A binder for this site on Parabacteroides glucosaminidase has to cover nonpolar side chains while also accommodating the arginines, histidine and aspartate around them, which are costly to remove from water without a polar partner.

Target sequence: MKQAYISTHLADARSAGARFHLNPIILLAQAALESGWGTSRLAREANNHFGITGYGASNAFWHGGRVTARYKRGELLFRRYDSARNSYLDFARLLVCSYPQAAAMSRFPADYAKAIAYSPYISELNGDNRERYRETLVQLCHEIEPIYSSLKNNN

The starting design is a helical minibinder of 85 residues: GEEEVKEDLEAYKVAYEIAKKQVEKIKKDPSESDKTKESTEQLFEIMISVIAIAIEENPDSKYAEELKKLLEEFKKLFEEFKKLV

Computed backbone of the complex, before any changes:
Amino acid sequence: MKQAYISTHLADARSAGARFHLNPIILLAQAALESGWGTSRLAREANNHFGITGYGASNAFWHGGRVTARYKRGELLFRRYDSARNSYLDFARLLVCSYPQAAAMSRFPADYAKAIAYSPYISELNGDNRERYRETLVQLCHEIEPIYSSLKNNN
Amino acid sequence: GEEEVKEDLEAYKVAYEIAKKQVEKIKKDPSESDKTKESTEQLFEIMISVIAIAIEENPDSKYAEELKKLLEEFKKLFEEFKKLV
Repeated sequence: MKQAYISTHLADARSAGARFHLNPIILLAQAALESGWGTSRLAREANNHFGITGYGASNAFWHGGRVTARYKRGELLFRRYDSARNSYLDFARLLVCSYPQAAAMSRFPADYAKAIAYSPYISELNGDNRERYRETLVQLCHEIEPIYSSLKNNN
Repeated sequence: GEEEVKEDLEAYKVAYEIAKKQVEKIKKDPSESDKTKESTEQLFEIMISVIAIAIEENPDSKYAEELKKLLEEFKKLFEEFKKLV
């Protein structure tokens, strides 16, 4: 499951990383965290691997498609993409446009995880929520790195 | 909209001040860590790209000239940074 997800989306992460000067490993880690390694309904049915909400202006990678899905106590609008790659590109765009300090750390996964977990990207419900998010991202980066390196070298 | 462009512009100005502080830090101590130098370089590359995209996507915005001016300031500071590393 984990190796299959990384293999399937290696090109998507590398494309978004090249386009926006980001480390593909943090993109894969964040997608894995947000989509449960691609098993979420949003990922399977809307190509939305990052849980990006269906608000805001369309752009080069998101053309305004929306789906309604349950989130916590209610329903929210989420973006629907023509492909998973477009969700990787749109997330990378969001990251560099709205969270450039976190984006600047992408080559240092532990520093990236701290910057994003303690930014407005994460809901300000409580500090435990931010620290768990940070820890999970770091763990995912550690899990992904050897698999990513093996797959990259075999291409 | 124009409100979103304004908010983004203000965030880019904050990033510019951070870049300035990083350049001054490296000027004062050229033995700064590789992480500091590399993350500073990444900030420049990202911000130059991001502001250029914002200009291309918002050509008629009343903030377009401010975005262009900030882009040139980032490019100028990046050239200064390159001389240090």

All structures and effects on binding come from computation, not measurement. Each mutant is made from, and compared with, the best design so far, called the reference.

## Mutant 1

The edits p.Ile18Lys/p.Lys35Phe/p.Leu43Val are expected to reduce affinity sharply. In the reference, binder Ile18 rests against target Gln101, and binder Lys35 lies on target Phe108 and pairs with Asp111. The mutant cannot be placed reliably. Losing the salt bridge or putting a charge into a packing contact could be responsible, but the edits are not separated.

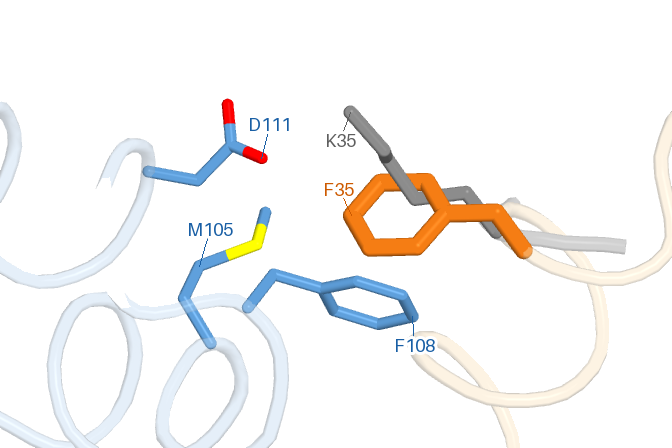
The p.Lys35Phe edit on the reference pose near target Met105, Phe108 and Asp111, with the old side chain gray, the new one orange and target residues blue. In every panel, a dashed line is a polar contact in that particular model; only those that persist from model to model count as bonds in the text.

## Mutant 2

On its own, p.Ser39Ala is expected to enhance affinity, and it enters the reference. Both side chains sit on helix 2 against target Met105, and a salt bridge appears elsewhere between binder Asp8 and target Arg93. Alanine plausibly helps by favoring the helix and removing a hydroxyl from a nonpolar contact.

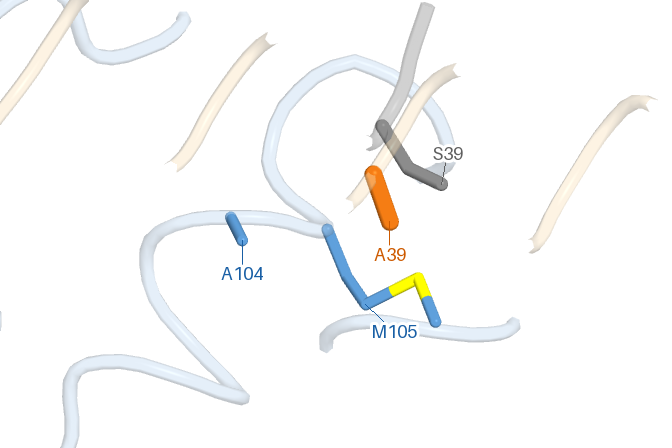
The p.Ser39Ala edit beside target Ala104 and Met105.

## Mutant 3

The edit p.Ile46Val is expected to reduce affinity greatly. Binder Ile46, on helix 2, fits against target His21, Val96 and Ala103, whereas valine yields no dependable pose. Only one methylene is removed, which suggests that this patch needs the full reach of isoleucine.

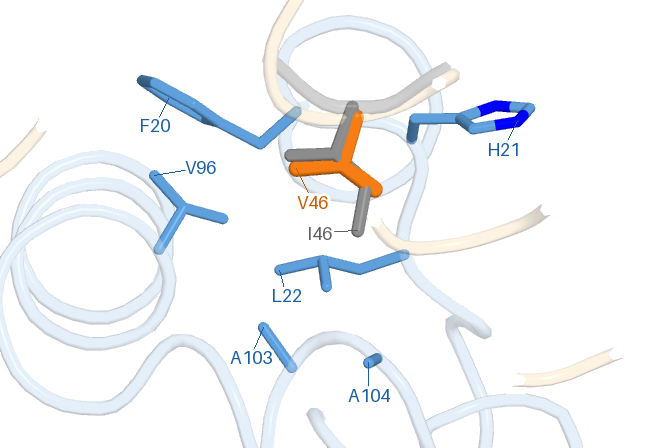
The p.Ile46Val edit among target His21, Val96 and Ala103.

## Mutant 4

Together, p.Glu38Asp/p.Ile46Phe are expected to reduce affinity severely. Binder Glu38 had paired with target Arg107 and leaned on Phe108; now the binding geometry is uncertain. Aspartate may fall short of the arginine, and a rigid ring may not fit the space that binder Ile46 filled.

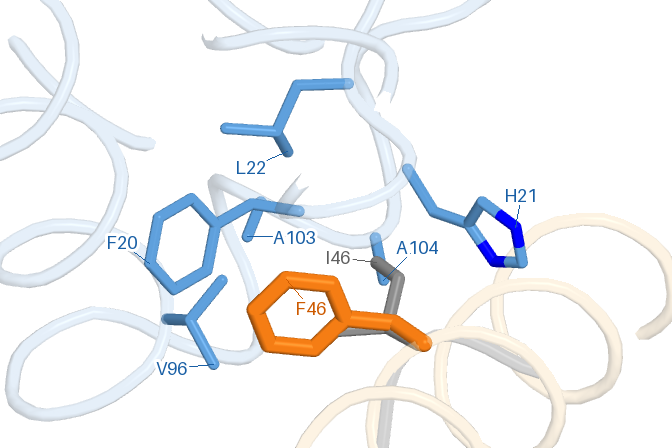
The p.Ile46Phe edit overlaid on the reference pose near target His21, Val96 and Ala103.

## Mutant 5

The combination p.Glu4Arg/p.Ile46Ser/p.Glu57Arg is expected to reduce affinity by a wide margin. Binder Glu4 had contacted target Asn59 and the Ala60 backbone, and binder Glu57 had paired with target Arg19. Neither new arginine finds a lasting partner. The binder shifts, and its Ser46 hydrogen-bonds to target Asp111, away from the original patch. Charge reversal and lost hydrophobic bulk may both contribute.

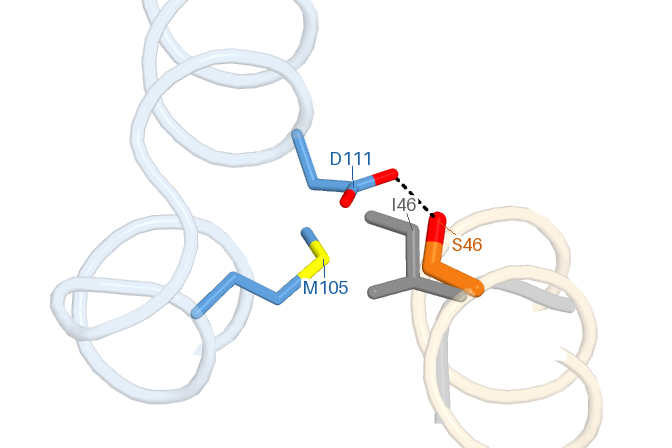
The p.Ile46Ser edit near target Met105 and Asp111, with the old binder overlaid on the new pose.

## Mutant 6

The single edit p.Ala54Gln is expected to enhance affinity and is kept. On binder helix 2, alanine makes no persistent contact, while glutamine just reaches target Arg19. A longer polar group may suit that charged neighbor, although so light a touch explains little.

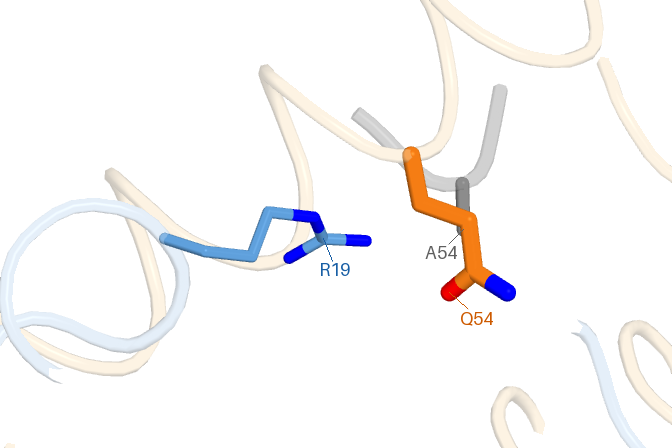
The p.Ala54Gln edit beside target Arg19.

## Mutant 7

The edits p.Glu32Gln/p.Asp34Glu/p.Glu45Ile are expected to enhance affinity, and all three carry forward. Binder positions 32 and 34 have no stable target contact before or after. Binder Glu45 only grazed target His21, whereas Ile45 settles against it. That histidine also gains a hydrogen bond from binder Ser49 and loses its contact with binder Ile46. Better packing around the ring is a likely explanation, though the isoleucine is not tested alone.

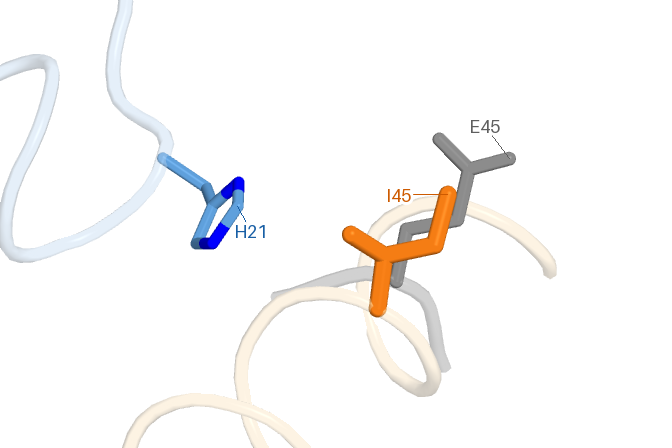
The p.Glu45Ile edit beside target His21.

## Mutant 8

The pair p.Glu38Met/p.Met47Gln is expected to enhance affinity and gives the new reference. Binder position 38 gives up its salt bridge to target Arg107 but stays on Phe108, a suitable partner for flexible, nonpolar methionine. Where binder Met47 brushed target Val96, Gln47 hydrogen-bonds to its backbone. Binder Gln42 also gains a bond to the target His21 backbone. These bonds may outweigh the lost ion pair.

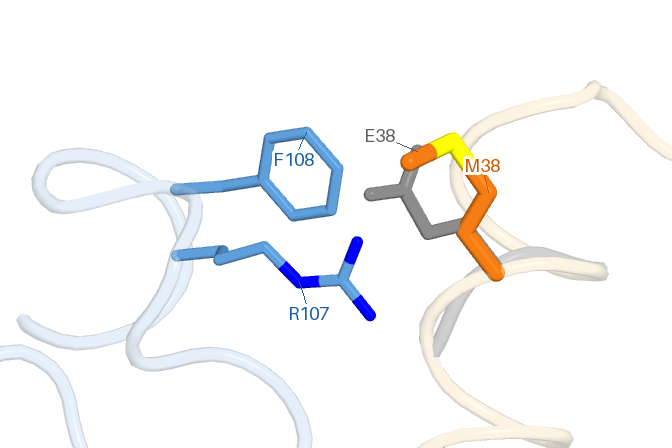
The p.Glu38Met edit beside target Arg107 and Phe108.

## Mutant 9

Combining p.Glu4Gln/p.Ile46Met is expected to reduce affinity, so the reference stands. Binder Gln4 keeps target Asn59 and adds Ala57, while binder Met46 keeps target Val96 and Ala103 and adds Ala104. These contacts do not explain the decline. Methionine may cost more to immobilize than isoleucine, or removing the negative charge may matter.

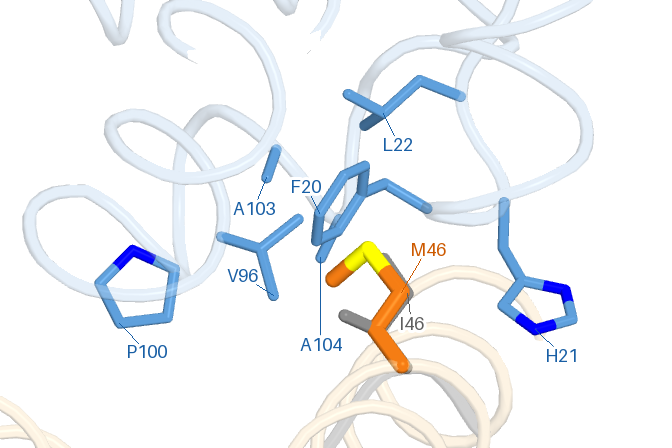
The p.Ile46Met edit among target Val96, Ala103 and Ala104.

## Mutant 10

Taken together, p.Asp8Glu/p.Ile51Thr/p.Phe74Tyr are expected to enhance affinity, and they join the reference. On helix 1, binder Glu8 preserves the salt bridge to target Arg93 and, being one methylene longer, also lies against Cys97. Binder positions 51 and 74 form no lasting target contacts in either version, but indirect effects from them cannot be excluded.

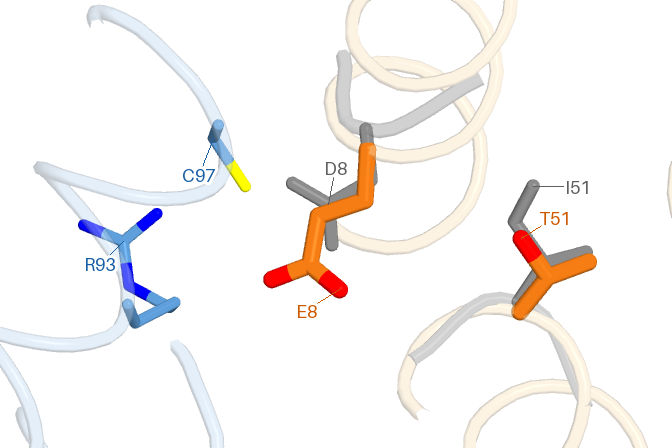
The p.Asp8Glu/p.Ile51Thr edits with target Arg93 and Cys97.

## Mutant 11

The edits p.Ala39Tyr/p.Val50Trp are expected to reduce affinity and are dropped. Binder Tyr39 extends beyond target Met105 to Phe108 and hydrogen-bonds to Asp111. Binder Trp50 keeps target Phe20 and Val96 and adds Cys97. Meanwhile, binder Glu8, Lys35 and Ile53 lose packing against target Cys97, Asp111 and Arg19, respectively. The large rings seem to make their contacts at their neighbors' expense.

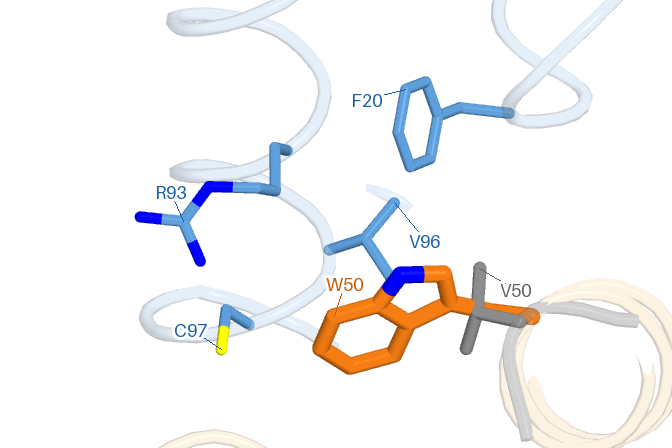
The p.Val50Trp edit among target Phe20, Arg93, Val96 and Cys97.

## Mutant 12

On helix 1, p.Glu4Phe/p.Glu7Ser/p.Ala11Val are expected to reduce affinity. Binder Phe4 retains target Asn59 and adds Arg93, binder Ser7 loses a faint contact with target Ala57, and binder Val11 stays on target Cys97. Binder Glu8 and Val50 come away from target Cys97 and Val96, respectively. Valine's extra bulk at position 11 might wedge the surfaces apart, but no edit is isolated.

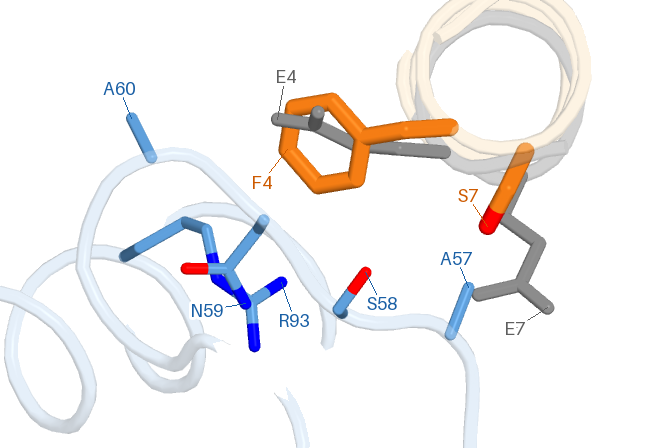
The p.Glu4Phe/p.Glu7Ser edits near target Ala57, Asn59 and Arg93.

## Mutant 13

The pair p.Glu8Pro/p.Gln47Ser is expected to reduce affinity drastically. Both binder positions disengage, giving up the salt bridge to target Arg93 and the bond to the target Val96 backbone. The binder moves, and its Glu4 pairs with that arginine instead. Proline probably disturbs helix 1, and serine may be too short to replace glutamine.

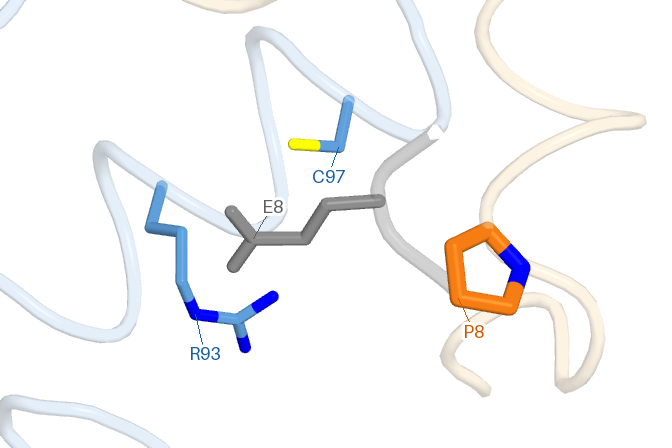
The p.Glu8Pro edit with target Arg93 and Cys97.

## Mutant 14

Introducing p.Glu3Asn/p.Leu43Tyr/p.Ile46Trp is expected to reduce affinity steeply. In the reference, binder Glu3 meets target Ala57, binder Leu43 meets target Pro100, and binder Ile46 meets target Val96 and Ala103. No trustworthy pose emerges for the mutant, perhaps because two large rings a helical turn apart overcrowd the interface.

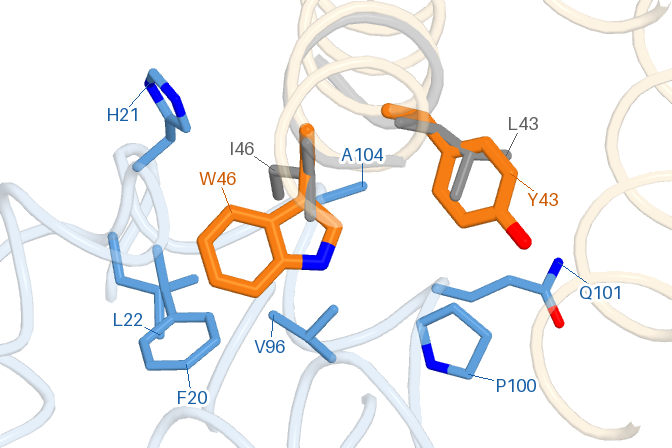
The p.Leu43Tyr/p.Ile46Trp edits overlaid on the reference pose near target His21, Val96 and Pro100.

## Mutant 15

With p.Glu4Tyr, affinity is expected to stay about the same, and the reference keeps glutamate. Binder Tyr4 still touches target Asn59 and adds Arg93, while binder Glu8 loses target Cys97. These changes may cancel, or both may matter little.

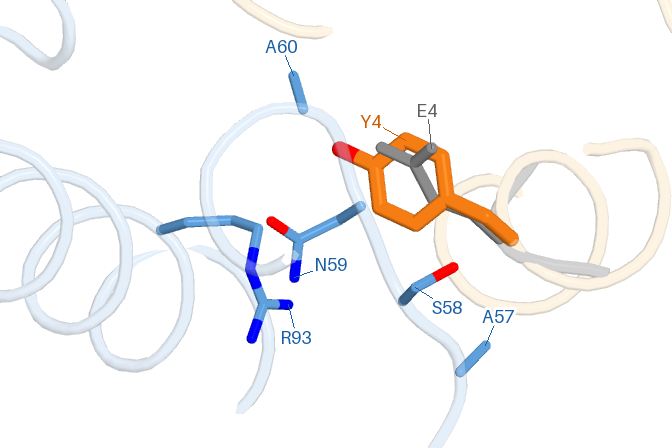
The p.Glu4Tyr edit near target Asn59 and Arg93.

## Mutant 16

By itself, p.Ile46Tyr is expected to reduce affinity greatly. The fit of binder Ile46 against target Val96 and Ala103 gives way to a complex that cannot be modelled with confidence. A broad ring with a polar tip probably mismatches this aliphatic patch.

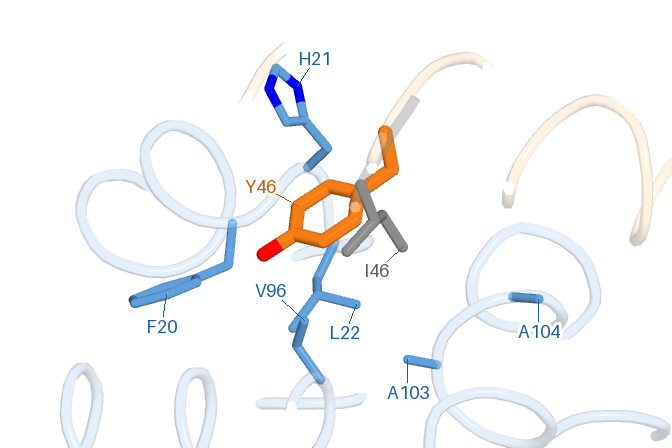
The p.Ile46Tyr edit among target Phe20, Val96 and Ala103.

## What the target asks of a binder

The best design is mutant 10, which also carries the edits of mutants 2, 6, 7 and 8. Its interface is confidently modelled, and its predicted affinity is far better than that of the starting design.

Final sequence: GEEEVKEELEAYKVAYEIAKKQVEKIKKDPSQSEKTKMATEQLFIIQISVTAIQIEENPDSKYAEELKKLLEEYKKLFEEFKKLV

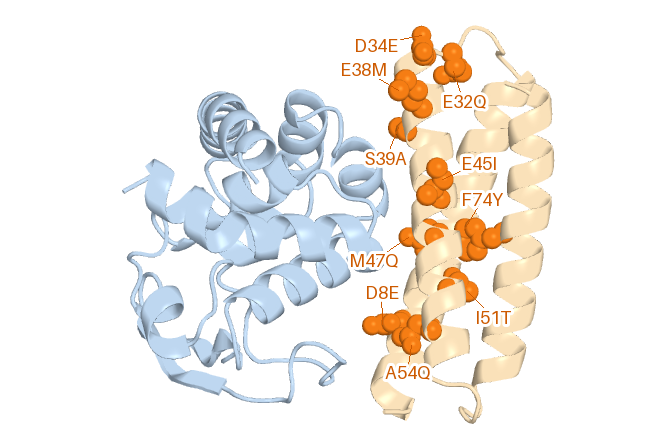
The whole final complex, with the target pale blue, the binder pale orange and side chains that differ from the start as orange spheres.

The predictions favor a closely fitted nonpolar center on binder helix 2. The clearest preferences are isoleucine at binder position 46, against target Val96 and Ala103, and alanine at binder position 39, against target Met105. Combined edits also support binder Ile45 on target His21, binder Met38 on target Phe108, and binder Val50 on target Phe20 and Val96.

Around that center, they favor polar side chains long enough to reach a partner: binder Gln47 to the target Val96 backbone, and binder Gln54 near target Arg19. The favored design also pairs binder Glu8, Lys35 and Glu57 with target Arg93, Asp111 and Arg19, respectively. Binder position 4 accepts either glutamate or tyrosine.

The predictions argue against replacing binder Ile46, since every mutant that does so fares worse. With less certainty, because the edits come in groups, they also disfavor large aromatics at binder positions 39, 43 and 50, proline within helix 1, and a positive charge facing target Arg19. Extra contacts alone do not reliably raise predicted affinity at this site.